The target was a lipoprotein, and the site on it covered a set of β-strands, their adjoining loops and one face of a neighbouring helix.

Target sequence: MKKIDTFAPVALVALMLAGCSSAEKEAQLAQQYRHNESSLAAAQRNAAADCEQAQCDAAWAATKRYVEQHSDTPVTRADALAIETDVPYSSGKVAFSATRVAKPGGATLTLFAQCRGMYGTDNAKGSDYDECAEKILKTQNGYLTYLRSHASGQ

The starting design was a 64-residue minibinder with three helices: MEIKELIERYAKEFIEAGFNKQALEQMAELLESGKYEEAEAMLEAIKRRYRKFKEPERRERRRR

In silico complex, binder last:
Amino acid sequence: MKKIDTFAPVALVALMLAGCSSAEKEAQLAQQYRHNESSLAAAQRNAAADCEQAQCDAAWAATKRYVEQHSDTPVTRADALAIETDVPYSSGKVAFSATRVAKPGGATLTLFAQCRGMYGTDNAKGSDYDECAEKILKTQNGYLTYLRSHASGQ
Amino acid sequence: MEIKELIERYAKEFIEAGFNKQALEQMAELLESGKYEEAEAMLEAIKRRYRKFKEPERRERRRR
């Protein structure tokens, strides 16, 4: 008398497929987060400009316009050393700041952001991380190109 | 008291307030390369925004 067993391979494959689908989605989201964080690191590095002394005032004026155009809040301070905007009022809103630091022969201009809702507790991804990251990446990666077009002193 | 200690002490609060982590990382790199004035300028700007972020309702300046 021969007993017919339900083959474990079929049941195991079905369970593996169901489990793999959930694990695959989680792995994909984690990889996307790591990619976005790496892109944000590059964007922050790209958001620094060195100006020669004769061009720094024009570059700084262009930086103020750029900050005004890309921030969800108005400029509240604009002097020779800093450009600041108001704090974001709601989640998903971004506010840029810029600093100007003198050095021999010119200055370094640096742009950086605050975006409400970008991160949660314990450095977790916030509810508006994707919207915040998109705005920051676009703005920071476009900064040097904008300066070349708008900071010729003309 | 030192800029590096301030960054490390408050990094969690700054990140939760929505400052991009990469600006904090860049400040640390600037300190390691001896570019103290650049790191100080960024930190002071972040501190000013963070103070304003922490006290929104007590300041009736922007009431609707």

The binder's first loop made backbone hydrogen bonds with a target strand at Ala113 and Cys115. Its second helix met the target helix around Glu37 and Gln44, and its third lay across the strands near target Phe112. All structures and outcomes described here were computed, and none was verified by measurement. Each mutant was made from the running best and compared with it.

N20P+F53H was predicted to be advantageous and became the running best. In the binder's loop, Asn20 had made a backbone hydrogen bond with target Ala113, whereas Pro20, which has no amide hydrogen to donate, rested against target Met118. In the third helix, His53 kept the phenylalanine's contact with target Val87, left Arg116 and hydrogen-bonded to Gln114. A stiffer loop or the new polar contact may have helped, but the two replacements were not separated.

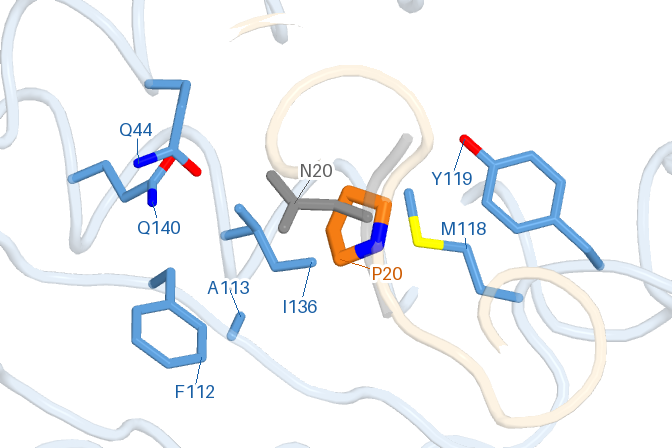
N20P near target Ala113 and Met118, with the old side chain in gray, the new one in orange and target residues in blue. Only one of the repeated predictions is pictured each time, with dashes for its possible hydrogen bonds; only those that persist from model to model count as bonds in the text.

A23V+R49V was expected to reduce affinity greatly and was discarded. Binder Arg49 had reached from the third helix to hydrogen-bond with the target backbone at Thr85 and Asp86 and with the side chains of Thr85, Ser97 and Gln114. The short, nonpolar valine only grazed that patch. Val23 in the second helix gained contact with target Phe112, so the lost polar network seemed the likelier cause.

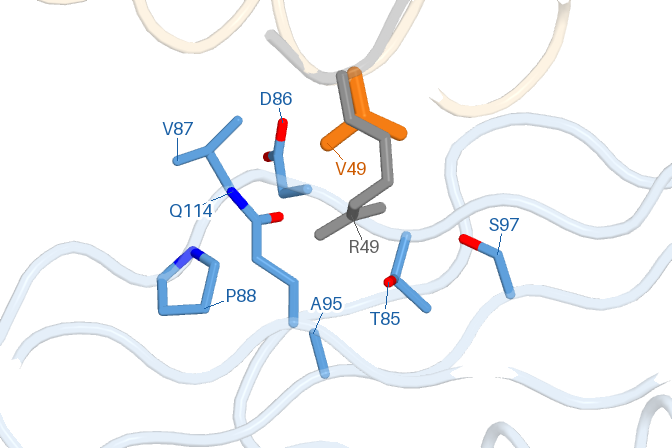
R49V with target Thr85, Asp86, Ser97 and Gln114.

The mutant I15Q+K52N was predicted to be damaging and was not kept. Ile15 in the binder's first helix had lain against target Tyr119 and Asn123, while glutamine offered only a hydrogen bond to Asn123. Binder Lys21 also lost its contacts with target Tyr33, Tyr119 and Asn123. Binder position 52 brushed target Val87 both before and after, which suggested that the nonpolar packing at position 15 mattered more.

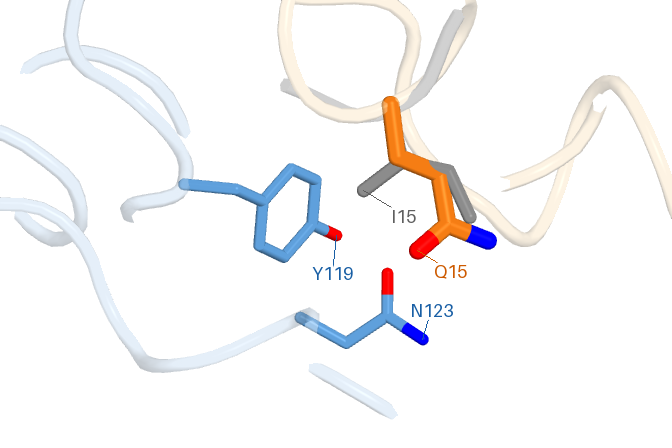
I15Q beside target Tyr119 and Asn123.

A23L was expected to enhance affinity and was carried forward. Ala23 in the binder's second helix had scarcely reached target Gln44, but leucine extended to the ring of target Phe112. Covering this aromatic surface with a larger aliphatic group probably supplied the gain, which came even though binder Met42 left Phe112 and binder His53 lost its contacts with target Val87 and Gln114.

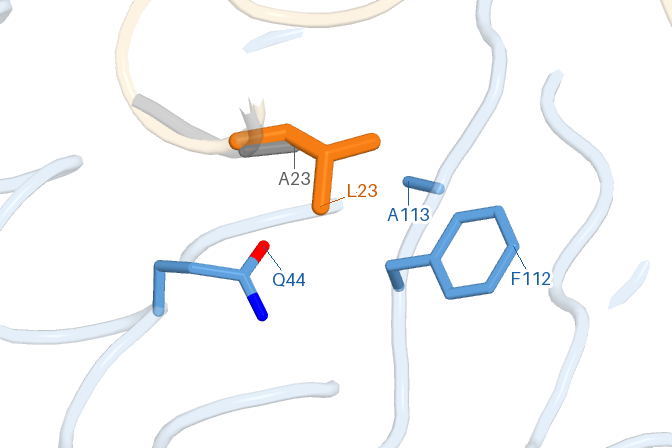
A23L with target Gln44, Phe112 and Ala113.

F19E+Q22L was predicted to be severely damaging, and the running best stood. The binder's loop residue Phe19 had leaned on target Gln114, whereas glutamate found no lasting partner. Binder Gln22 had hydrogen-bonded to Glu37 and touched Leu40 and Ala41 on the target helix. In a shifted pose, Leu22 instead sat among target Ala113, Gln114, Met118, Tyr119 and Ile136, and the first helix lost contacts. The new packing apparently did not repay that displacement.

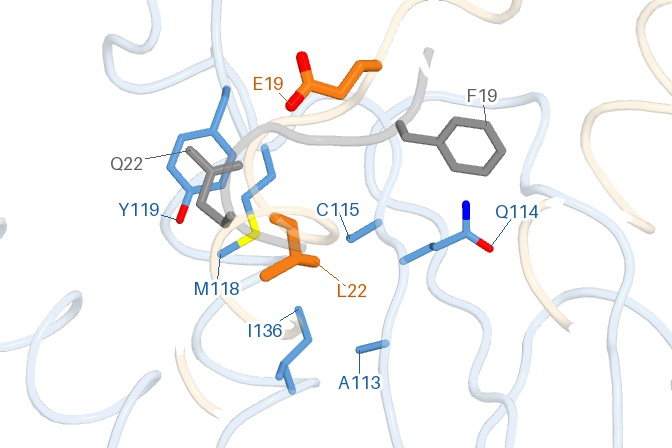
Q22L and F19E near target Gln114, Met118 and Tyr119, with the old binder superposed on the new pose.

With G18I+A45T, affinity was expected to fall sharply, and both replacements were dropped. Binder Gly18 had formed a backbone hydrogen bond with target Cys115. Isoleucine pressed against target Gln114, Cys115 and Arg116 without that bond, and neighbouring binder residues Glu16 and Ala17 lost hydrogen bonds too. In the third helix, Thr45 made only glancing contacts where alanine had fitted against target Phe112. Either position may have lacked room for a branched side chain.

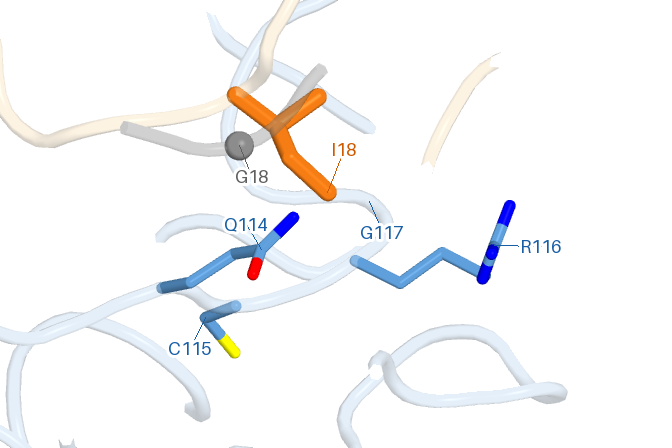
G18I alongside target Gln114, Cys115 and Arg116.

Y36E was predicted to be tolerated, with no clear gain, and was not adopted. Neither tyrosine nor glutamate at this third-helix position had a persistent contact with the target, which probably explained why such a large chemical change mattered so little.

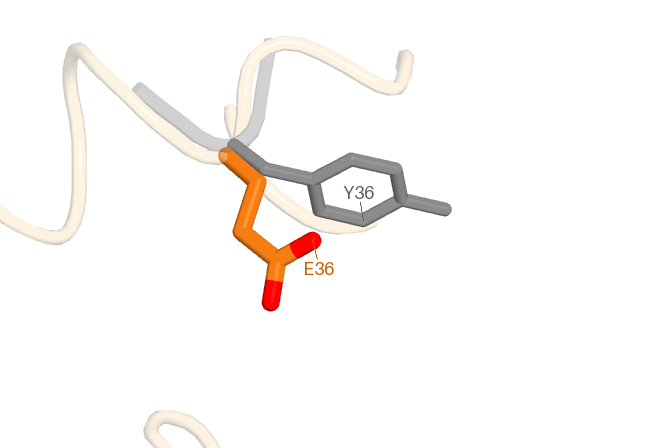
Y36E on the binder, with no target residue near enough to be drawn.

F19I+R49G was expected to reduce affinity and was set aside. Ile19 in the binder's loop retained the contact with target Gln114. Gly49 made a backbone hydrogen bond to that same residue but had no side chain to reach target Thr85, Asp86 or Ser97, and binder Ile46 came off target Phe112. As with the earlier valine, removal of the arginine's network was the more plausible explanation.

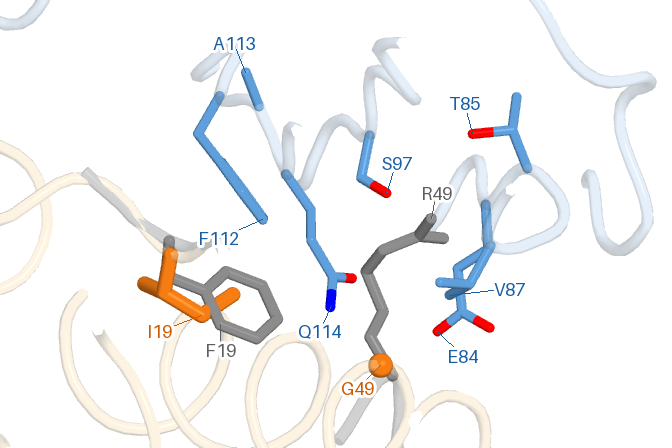
R49G and F19I with target Thr85, Ser97 and Gln114.

The single replacement Q22F was predicted to be highly damaging and was rejected. From the binder's second helix, the ring contacted target Leu40, Ala41 and Gln44 but could not reproduce glutamine's hydrogen bonds to Glu37. Nearby, binder Pro20 lost target Met118, and binder Lys21 lost target Tyr33 and Tyr119. This spreading disturbance suggested that phenylalanine was too bulky for the space.

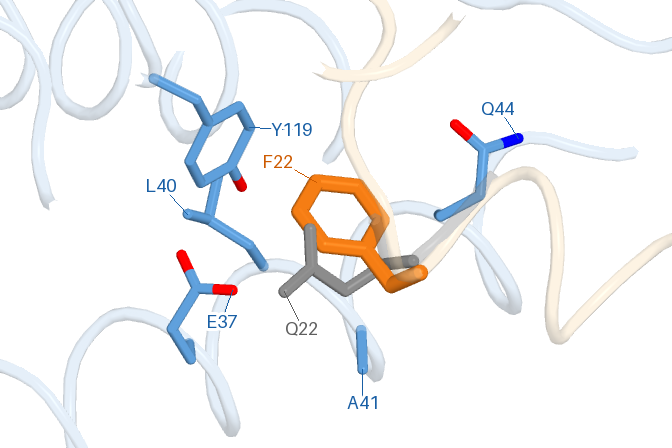
Q22F facing target Glu37, Leu40, Ala41 and Gln44.

E29S+I46F was expected to reduce affinity substantially and was not retained. Serine removed the salt bridge between Glu29 in the binder's second helix and target Arg45. In the third helix, Ile46 had touched target Phe112, but the larger Phe46 held no stable target contact. Binder Gln26 also lost its hydrogen bonds to target Gln44. The missing charge pair, a poorly accommodated ring or both could have been responsible.

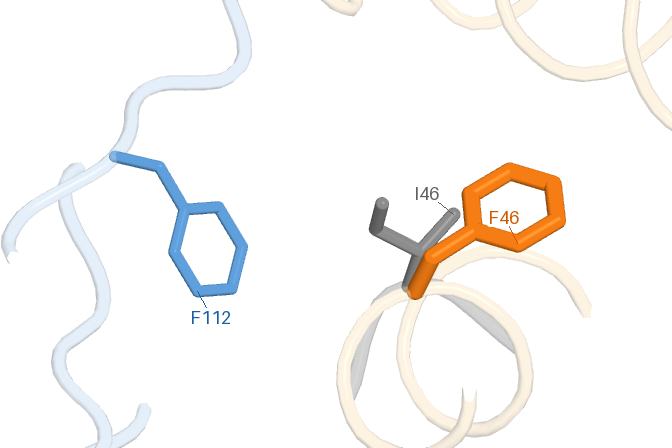
I46F and target Phe112.

P20V was predicted to be strongly damaging, so proline stayed. Binder Pro20 had rested on target Met118, while valine only skimmed Asn123. The pose moved, taking binder Ile15 away from target Tyr119 and Asn123 and creating other contacts, including a salt bridge from binder Glu16 to target Arg116. Since both side chains are nonpolar, the difference probably lay in the loop shape that each allowed.

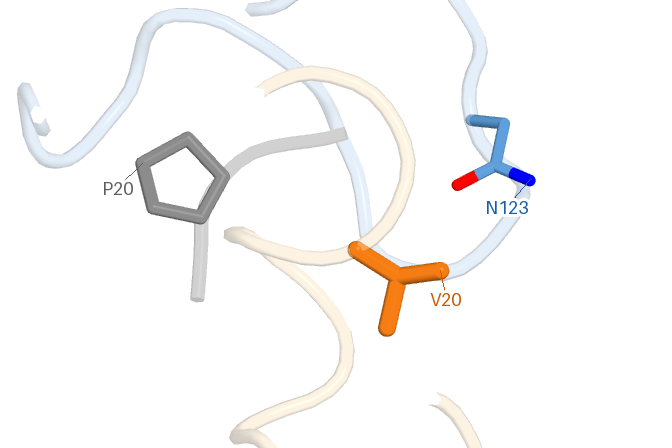
P20V near target Asn123, with the old binder overlaid on the new pose.

On its own, F19I was predicted to be tolerated, leaving the running best unchanged. Isoleucine lay against target Gln114 as phenylalanine had, so this binder loop position did not seem to need an aromatic ring. The result also pointed to R49G as the source of the predicted loss in F19I+R49G.

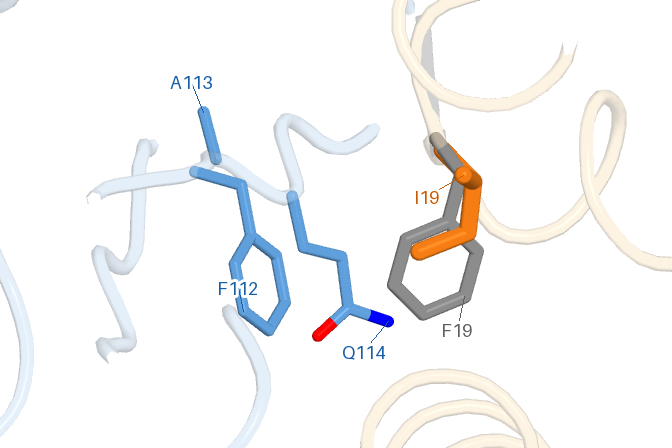
F19I next to target Phe112, Ala113 and Gln114.

The pair E16H+L23Q was expected to reduce affinity and went no further. In the binder's first helix, His16 touched target Gly120 in place of glutamate's hydrogen bond to the Asp122 backbone. Binder Gln23 still reached target Phe112 and added contacts with Gln44 and Ala113, including a hydrogen bond to the latter's backbone. Burying a polar amide may have cost more than that bond returned, although the change at position 16 could equally have contributed.

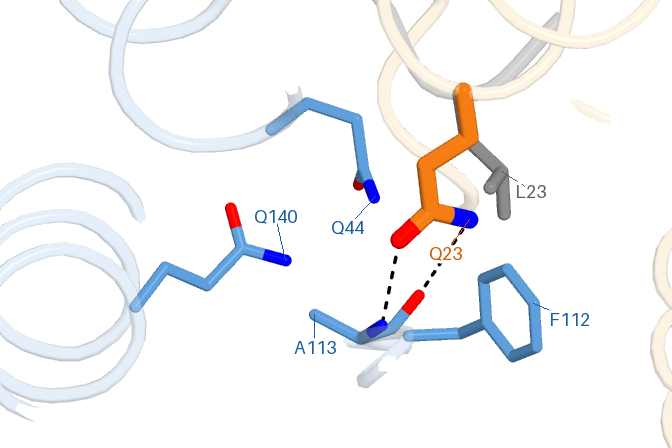
L23Q among target Gln44, Phe112 and Ala113.

G18Y+E38Q was predicted to be very damaging and was discarded. Tyr18 lost the binder loop's backbone bond to target Cys115 without finding another partner, and binder Ile15 and Glu16 lost contacts as well. Gln38 in the third helix sat against target Val101 and Thr108 just as glutamate had. The loss of glycine was therefore the likelier cause, consistent with the earlier mutant containing G18I.

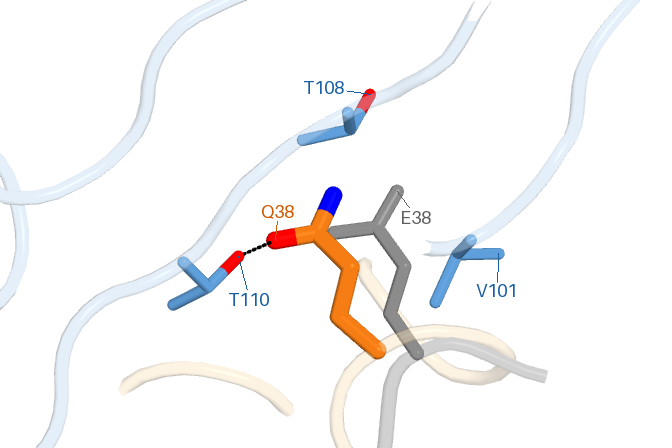
E38Q with target Val101, Thr108 and Thr110.

For F19I+Q22A, expected affinity was about the same, and neither replacement was taken up. Binder Ile19 again touched target Gln114. Binder Ala22 stayed against target Leu40 and Ala41 while giving up the hydrogen bonds to Glu37. Those bonds thus appeared dispensable, which supported the idea that leucine and phenylalanine had fitted poorly here because of their nonpolar bulk.

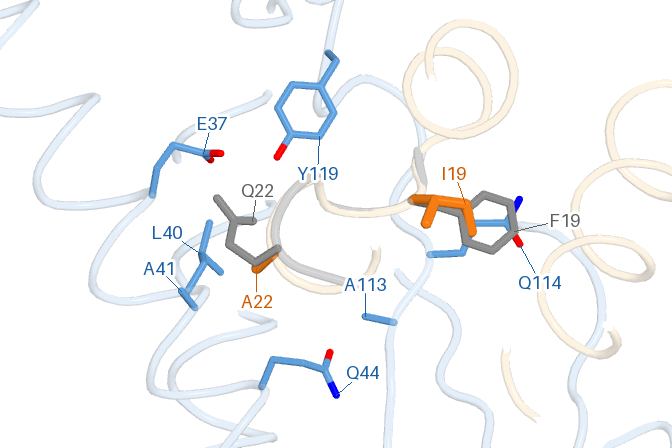
Q22A and F19I with target Glu37, Leu40, Ala41 and Gln114.

K12R+R49Y was predicted to be damaging and was not kept. Position 12 in the binder's first helix remained at the fringe of target Asp122 and Asn123. Binder Tyr49 packed broadly from target Glu84 and Val87 to Gln114 and hydrogen-bonded to Thr85, Ser97 and the Phe96 backbone, but lacked arginine's bonds to Asp86 and Gln114. Despite those plentiful contacts, a rigid, neutral ring may have suited this patch less than a flexible, positive side chain.

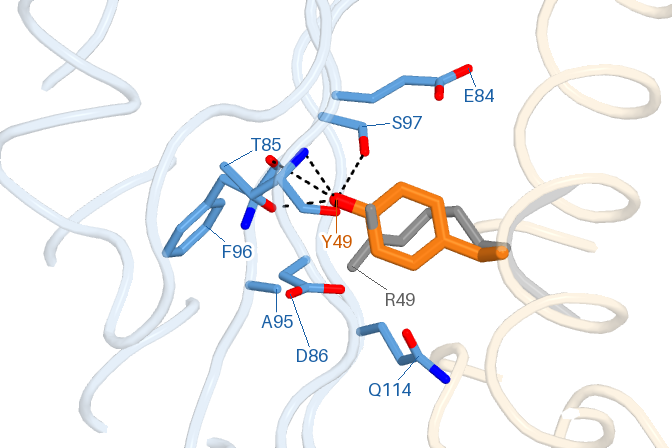
R49Y surrounded by target Glu84, Thr85, Phe96, Ser97 and Gln114.

The mutant K21R+L23V was predicted to be tolerated but did not displace the running best. In the binder's second helix, Arg21 preserved lysine's contacts with target Tyr33, Tyr119 and the Asn123 backbone and added a salt bridge to Glu37. Val23 stayed on target Phe112. Both replacements conserved the local chemistry, though opposing effects could have cancelled. Valine's acceptability here further implicated R49V in the result for A23V+R49V.

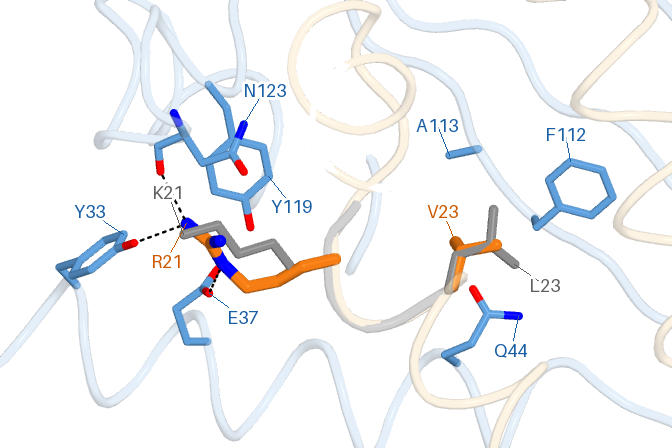
K21R and L23V with target Tyr33, Glu37, Phe112 and Tyr119.

Q26E was expected to leave affinity essentially unchanged and was not carried forward. Gln26 in the binder's second helix had hydrogen-bonded to both the backbone and side chain of target Gln44. Glutamate kept only the packing against that residue, suggesting that the bonds contributed little overall.

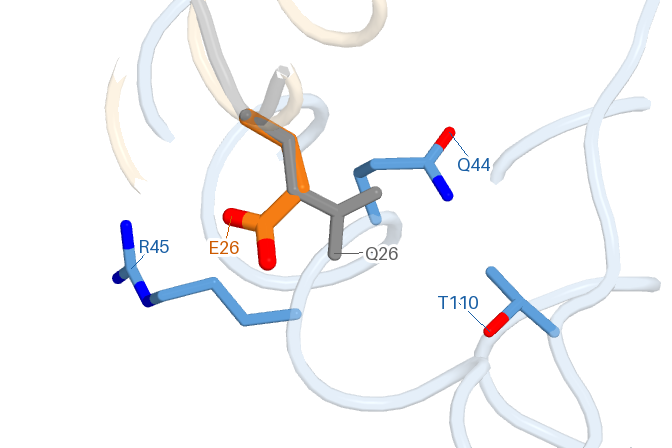
Q26E beside target Gln44 and Arg45.

Q26Y+P56L was predicted to be advantageous and became the running best. Binder Tyr26 exchanged the hydrogen bonds for packing across target Gln44 and Arg45. In the third helix, Leu56 reached target Tyr89 where proline had made no regular contact, and binder Glu60 gained a salt bridge to target Arg116. Wider packing and a more regular helix without proline could both have helped, but neither replacement was tested alone.

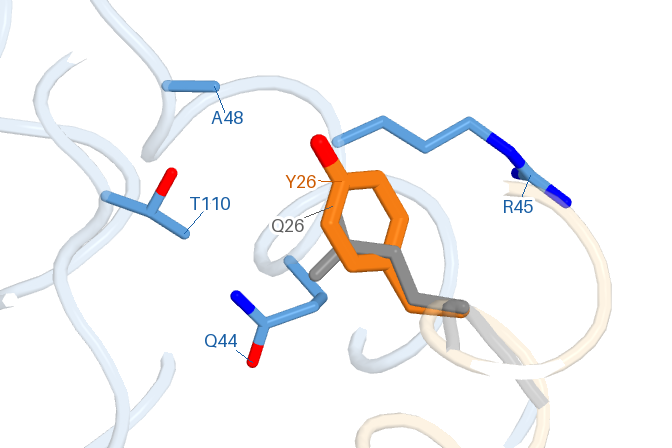
Q26Y near target Gln44, Arg45 and Ala48.

The overall best design carried N20P+A23L+Q26Y+F53H+P56L and was predicted to be far better than the starting design: MEIKELIERYAKEFIEAGFPKQLLEYMAELLESGKYEEAEAMLEAIKRRYRKHKELERRERRRR

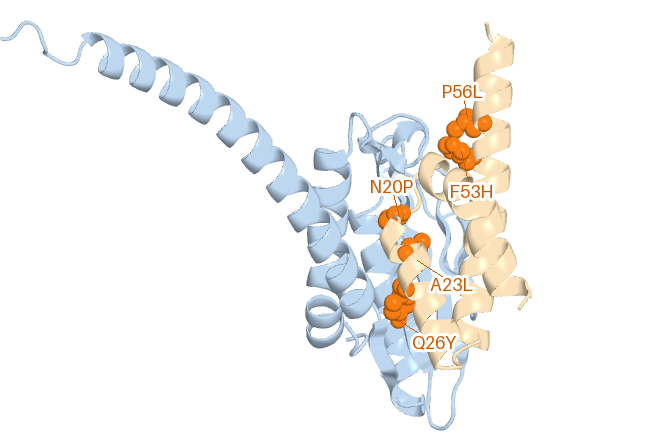
The whole final complex, with the target in pale blue, the binder in pale orange and side chains that differ from the start as orange spheres.

Taken together, the predictions favored a binder anchored by its first loop and by Arg49. The loop did best with Gly18 bonded to the backbone of target Cys115, a hydrophobic residue at 19 and proline at 20 against target Met118. Arginine at binder position 49 suited the polar patch around target Thr85, Asp86 and Gln114. Around these anchors, the favored binder had aliphatic side chains at 15 and 23 for target Tyr119 and Phe112, lysine or arginine at 21, and glutamine or alanine at 22. It also kept Glu29 opposite target Arg45 and combined Tyr26 with Leu56 to extend the packing.

The clearest things to avoid, according to the predictions, were valine at binder position 20 and a bulky ring at 22. Paired replacements also argued against removing Arg49, putting large side chains at 18, or making positions 15, 19 and 23 polar, even where the new residue added contacts.